Reading a minibinder interface on trigger factor

The surface this binder covers is mostly helical, with nonpolar side chains bordered by charged ones, and it extends onto the loop at the target's C-terminal end. The target is trigger factor from the Terrabacteria group, possibly a single domain of it, and the binder is an 89-residue minibinder with three helices.

Target sequence: MSTVAEKIQAFLNDLAIDVIEERVVEYVIREVQNGRKLSEALHDPYVKNRLSDEKLARVLENPEVSAALEAQIAQSFKKREFGFTE

Starting binder: NSRKITEEEKQIFKELGEIFFENYKKAKKIAEDLENELIEIAEAGDDSPETEERALFLMAAYVIARAKERDSLLAAYYALNPQELLKNQ

The predicted pose of the binder on its target:
């Protein structure tokens, strides 16, 4: 394998290696899919007690979490239902 | 002095949400294209200095694109759910 190829693979692997517990990620995904507000899911004691503050800030880097949030936003535009209520 | 969001303000937030969500989709596509190009360079096995310099440039652009993707998604979310920003009141 070439030296450039090794550098590229290491680079892509390092970005993919984010140590966030799978159980916590699955919980956040389910909560967002069920319509729970993102801030409520991230401040849930189950999530906060299992993630460092650094990892909590990086939850959106997980592609399954971002996909769930994308779906929620897309649904808001489709239904024209926005969180403007007080 | 409590203040409710006017209909004009709701329209502004909706428009901002649309802009941020479109930017998210664009940044995501750019990041995916950059990743695919990096993979193609790796598969080609070319170790020339020119190829290495290009790979380093694409890596930097990839980091920027993924950061923009993430920031734009969150911005779209808060534009469409502004009470999330006010929740700490």

All structures here are computed, and every verdict on binding comes from a predicted interface, with nothing measured. Each candidate is made from, and compared with, the best design so far, called the reference. Replacements are always in the binder.

1. Q: What does L73->G, in helix 2, do to the starting design? A: By the model, the candidate is far less likely to bind. The leucine packs against target S66, L69 and E70, and with glycine no reliable pose emerges. Glycine has no side chain to fill that space and tends to destabilize helices, and either could explain the loss. The starting design remains the reference.

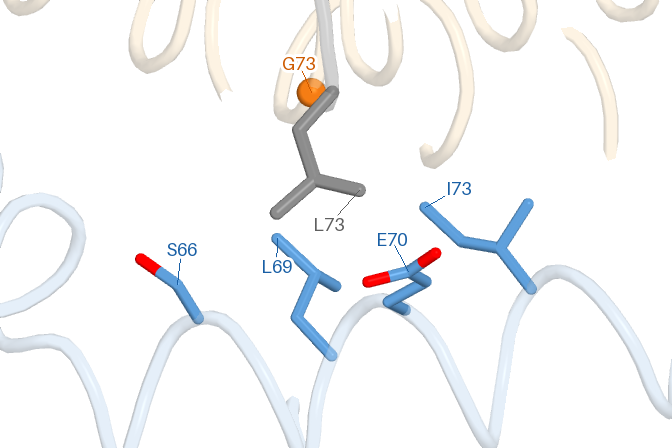
L73->G beside target S66, L69, E70 and I73, with the old side chain gray, the new one orange and target residues blue. Here and below, any dashes link polar atoms that lie close in one sampled model; the text goes by what most predictions agree on, which may be fewer bonds.

2. Q: How does E18->F in helix 1 fare together with R70->Y in helix 2? A: The model finds binding about as likely as before. Binder F18 rests on target F77, as the glutamate does. Y70 still touches target E61 but loses the arginine's salt bridge to it and its packing on L60. Elsewhere, binder K14 gains target F84 and binder E35 gains target L12, while binder M59 loses target K7. Both replacements may be neutral, or they may cancel. Neither is kept.

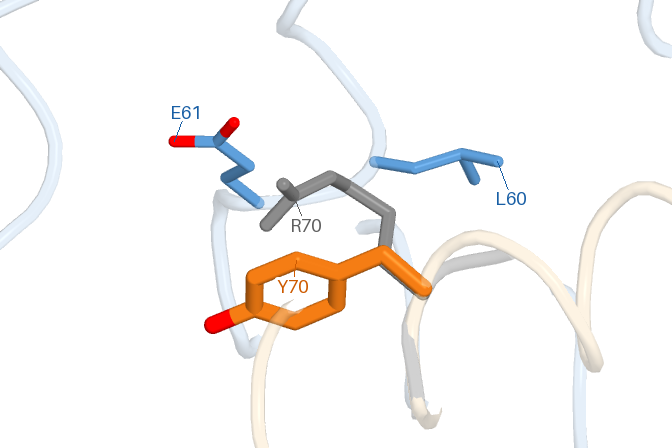
R70->Y with target L60 and E61.

3. Q: What follows from E18->I in helix 1 with L80->H in helix 2? A: Binding becomes less likely, by the model, and the pose is uncertain. In the reference both positions touch target F77. L80 also packs on target F82 and makes a backbone hydrogen bond with G83. A more polar histidine may suit those aromatic rings poorly, although the isoleucine could share the blame. The reference stands.

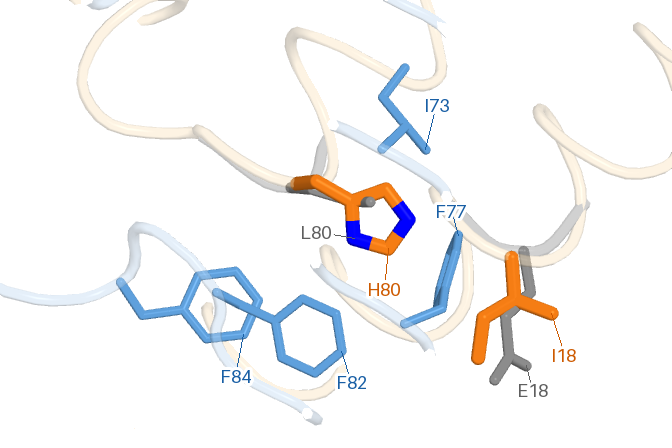
L80->H and E18->I, laid onto the reference's pose, with target I73, F77, F82 and F84.

4. Q: What happens with E52->G and M59->F, both in helix 2? A: This candidate is much less likely to bind in the model, which cannot place it with confidence. E52 packs on target V4 and forms a salt bridge with K7, while M59 lies against target K7, I8 and F11. Glycine gives up the side chain, and a rigid ring may not fit where flexible methionine does. Their effects cannot be separated, and both are dropped.

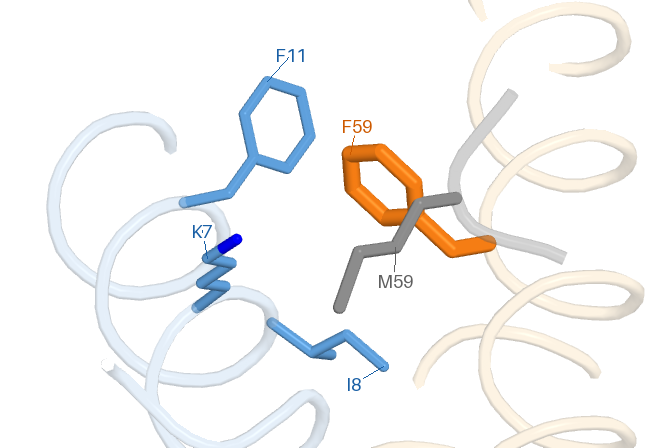
M59->F with target K7, I8 and F11.

5. Q: How do F21->W in helix 1 and L74->V in helix 2 compare with the reference? A: The model rates the pair less likely to bind and gives no dependable pose. Binder F21 sits against target E70, I73 and F77, and binder L74 against target L60. Tryptophan may crowd the first site, or the shorter valine may fall short of the second. The reference is unchanged.

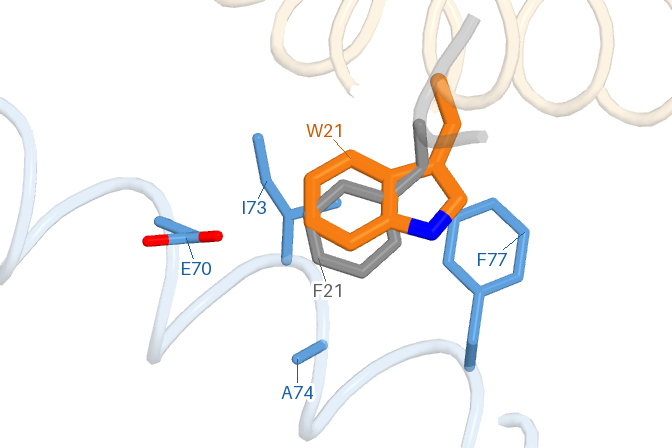
F21->W with target E70, I73, A74 and F77.

6. Q: What does R70->Y, in helix 2, do alone? A: It makes the design more likely to bind, by the model. The tyrosine packs on target E61, without the arginine's salt bridge or its contact with L60, so the contacts do not explain the gain. An exposed salt bridge can be worth little, since water competes for both charges. Comparison with candidate 2 suggests that E18->F cancels the benefit there. This candidate becomes the reference.

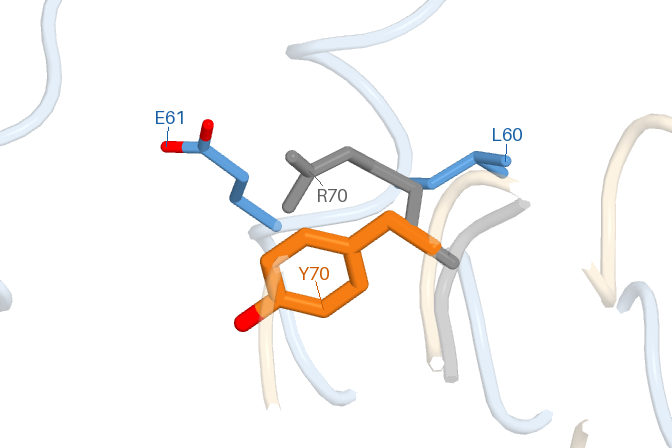
R70->Y beside target L60 and E61.

7. Q: What comes of F13->I in helix 1 with P82->F in helix 3? A: The modelled likelihood of binding falls sharply, and no trustworthy pose remains. Binder F13 and P82 both pack on target F84, in the terminal loop. Shrinking one and enlarging the other may spoil the seat for that ring, though either replacement could be enough. Neither is carried forward.

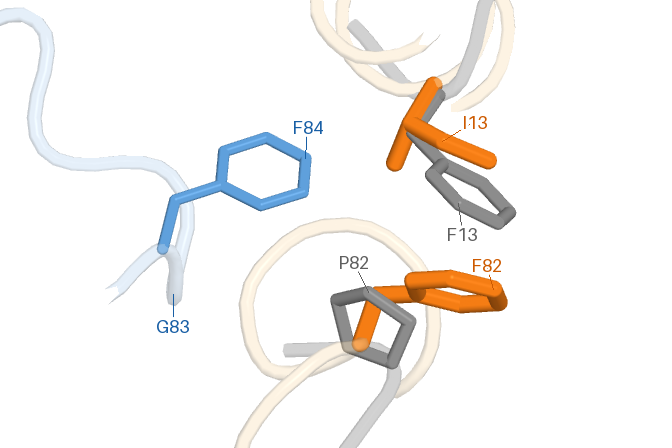
F13->I and P82->F with target G83 and F84.

8. Q: What if F21->W in helix 1 is paired with Y70->M in helix 2? A: The result is far less likely to bind, according to the model, and lacks a settled pose. In the reference, binder F21 contacts target E70, I73, A74 and F77, and binder Y70 contacts target E61. Both candidates with W21 lose ground, which hints that the larger ring does not fit, but neither tests it alone. The reference holds.

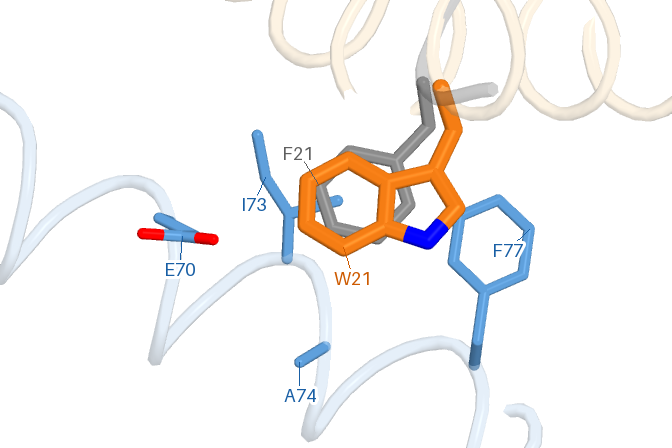
F21->W among target E70, I73, A74 and F77.

9. Q: How does the binder take L80->N in helix 2 with Q83->E in helix 3? A: By the model, binding is much less likely, with no clear pose. Asparagine puts a small polar group where leucine meets target F77 and F82. Binder Q83 hydrogen-bonds to the backbone of target F84 and packs on F84 and E86. Glutamate lacks the amide's hydrogen donor and may be repelled by E86. Either could be costly, and both are discarded.

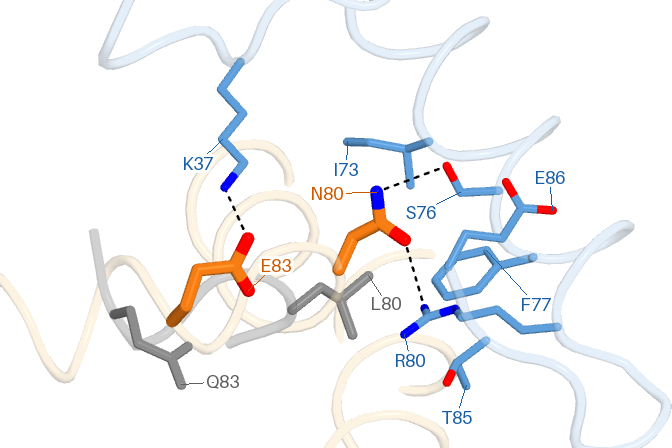
L80->N and Q83->E with nearby target residues, including F77, T85 and E86.

10. Q: What is the effect of E52->Y in helix 2 with N88->H in the C-terminal loop? A: The candidate is far more likely to bind, by the model. Y52 trades the salt bridge with target K7 for packing on that lysine, and keeps the contact with V4. H88 packs on target H43, which the asparagine only grazes, and binder L38 picks up target F11. Rings plausibly cover these spots better than small polar groups do, but the credit belongs to the pair. Both enter the new reference.

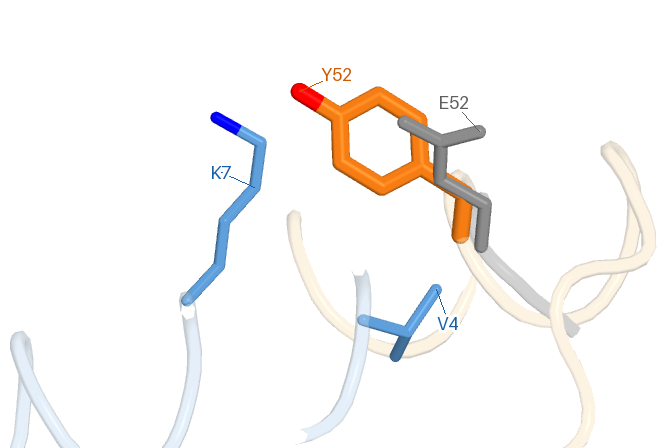
E52->Y with target V4 and K7.

11. Q: Where do E35->R and L38->Q, both in helix 1, leave the design? A: They leave it far less likely to bind in the model, with its placement in doubt. Binder E35 touches target L12, and binder L38 packs on target I8 and F11. A polar amide against that nonpolar patch is a plausible cause, though the charge reversal is not tested separately. The reference stays.

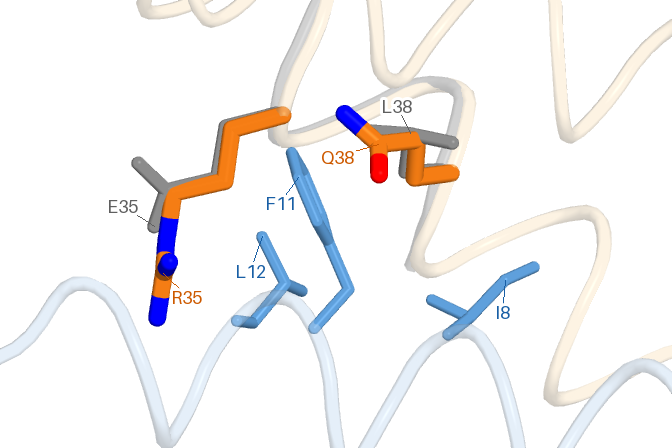
L38->Q and E35->R with target I8, F11 and L12.

12. Q: What about Q83->L in helix 3 with H88->Y in the C-terminal loop? A: Binding is more likely, the model says. Position 83 shifts from target E86 to T85, whose methyl group may suit a leucine. Y88 keeps the contact with target H43 and also reaches S39, consistent with its larger ring. Either or both could supply the gain, and the candidate takes over as the reference.

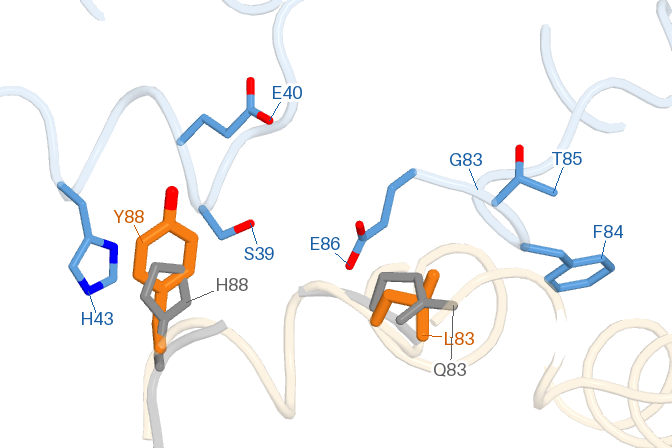
Q83->L and H88->Y with target residues including S39, H43, T85 and E86.

13. Q: How do I39->M in helix 1 and Y70->I in helix 2 fare? A: The candidate is about as likely to bind as the reference, by the model. Either residue at binder position 39 only brushes target L12. I70 keeps target E61 but loses L60, which Y70 touches in this reference. Binder L73 also loses L60, while binder R66 gains a hydrogen bond to the backbone of E61. Position 70 apparently need not be aromatic. Neither replacement is retained.

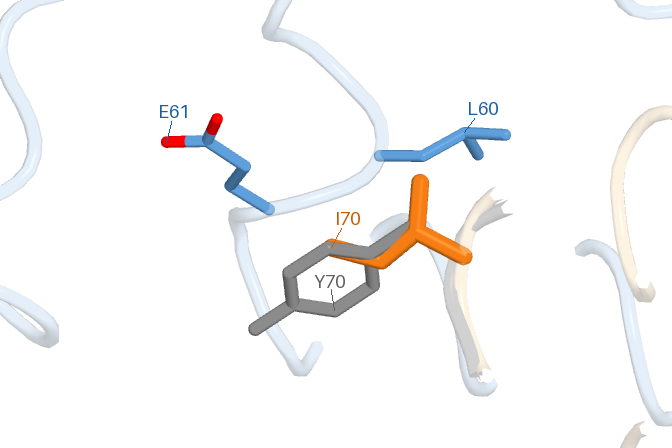
Y70->I with target L60 and E61.

14. Q: What does P82->Y, in helix 3, do alone? A: The model makes binding far less likely and finds no convincing pose. Proline packs on target F84 and sits at the start of its helix, where its constrained backbone often fits well. A large aromatic side chain may disturb either role. This could also account for candidate 7, which has phenylalanine here. The reference keeps its proline.

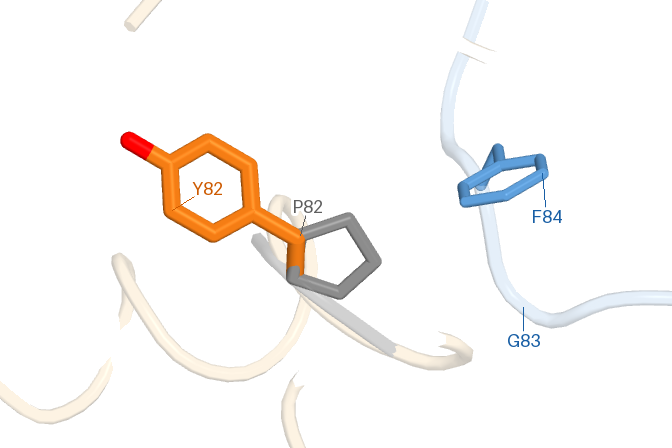
P82->Y with target G83 and F84.

15. Q: What results from Y70->R in helix 2 with Y88->N in the C-terminal loop? A: Restoring these starting residues leaves the design much less likely to bind, by the model. R70 touches target E61 without a salt bridge and loses L60. N88 makes no lasting contact, where tyrosine covers target S39 and H43. Binder Y77 loses its packing on target K37 and its hydrogen bond to the S39 backbone, and binder L73 swaps target L60 for E70. A new hydrogen bond from binder N81 to target K37 evidently does not compensate. Both tyrosines stay in the reference.

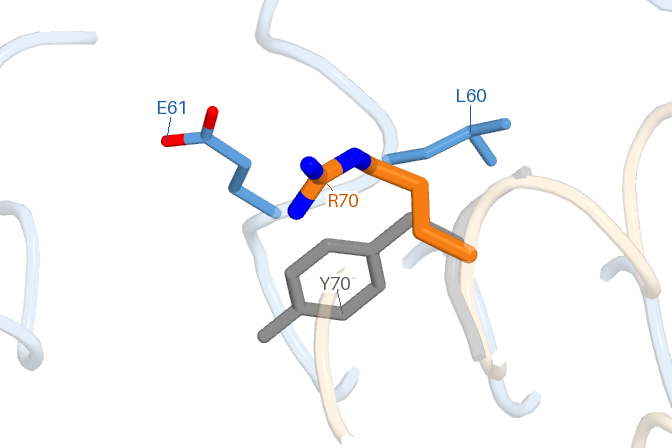
Y70->R with target L60 and E61.

16. Q: What follows from L73->F, in helix 2? A: A steep drop in the modelled likelihood of binding follows, and the pose becomes unreliable. Leucine lies against target L60, S66 and L69. Phenylalanine is also nonpolar, but it is larger and flatter. With glycine costly too, this site appears to need a particular size and shape. L73 is kept.

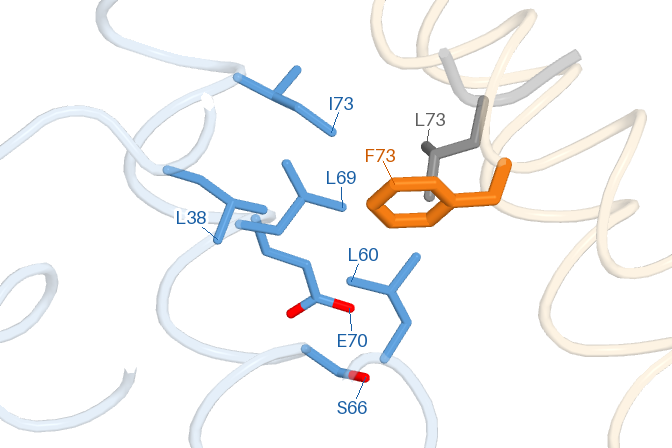
L73->F with target L38, L60, S66, L69, E70 and I73.

17. Q: What does S2->E, in the N-terminal loop, do? A: The likelihood of binding hardly moves in the model. Serine only skims target E86, and glutamate makes no consistent contact, so this position probably contributes little. The reference is unchanged.

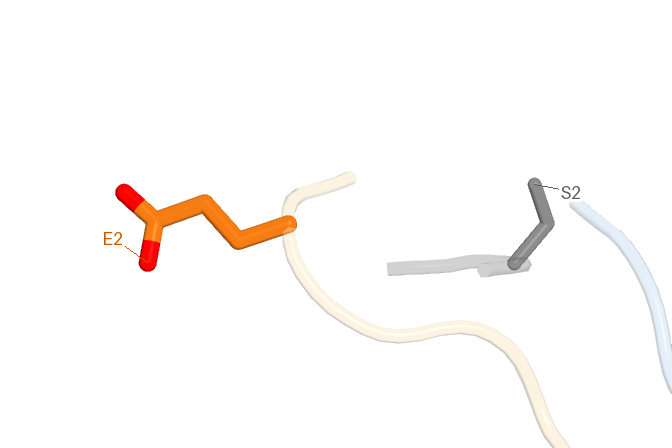
S2->E, with the old binder laid onto the new pose and no target residue near enough to draw.

The best design overall is candidate 12, which carries E52->Y, R70->Y, Q83->L and N88->Y relative to the start. By the model, it is far more likely to bind than the starting design, and its predicted interface is confident.

Final binder: NSRKITEEEKQIFKELGEIFFENYKKAKKIAEDLENELIEIAEAGDDSPETYERALFLMAAYVIARAKEYDSLLAAYYALNPLELLKYQ

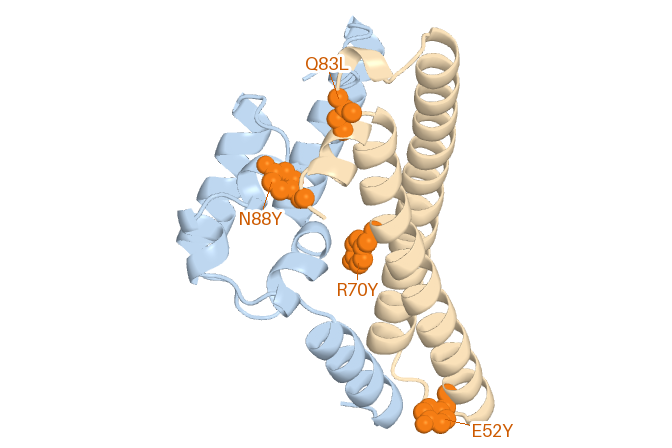
The whole final complex, with the target pale blue, the binder pale orange and side chains that differ from the start as orange spheres.

The predictions favor a binder that keeps closely fitted nonpolar packing. The clearest cases are leucine at 73, against target L60, S66 and L69, and proline at 82, against target F84. Paired replacements lend weaker support to binder F21 and L80 around target F77, and to binder L38 and M59 on target I8 and F11. Binder Y62 and Y77, and the polar contacts of D47, Y24 and K28, also feature in the modelled interface but are untested.

Around that packing, the predictions favor fairly large uncharged side chains. Tyrosine at 70 beats arginine beside target E61, and isoleucine seems tolerated. Tyrosine at 52 over target V4 and K7, leucine at 83 beside target T85, and tyrosine at 88 on target S39 and H43 are favored as parts of pairs. The things to avoid are glycine or phenylalanine at 73, a large aromatic at 82 and, less certainly, tryptophan at 21 or polar side chains at 38 and 80.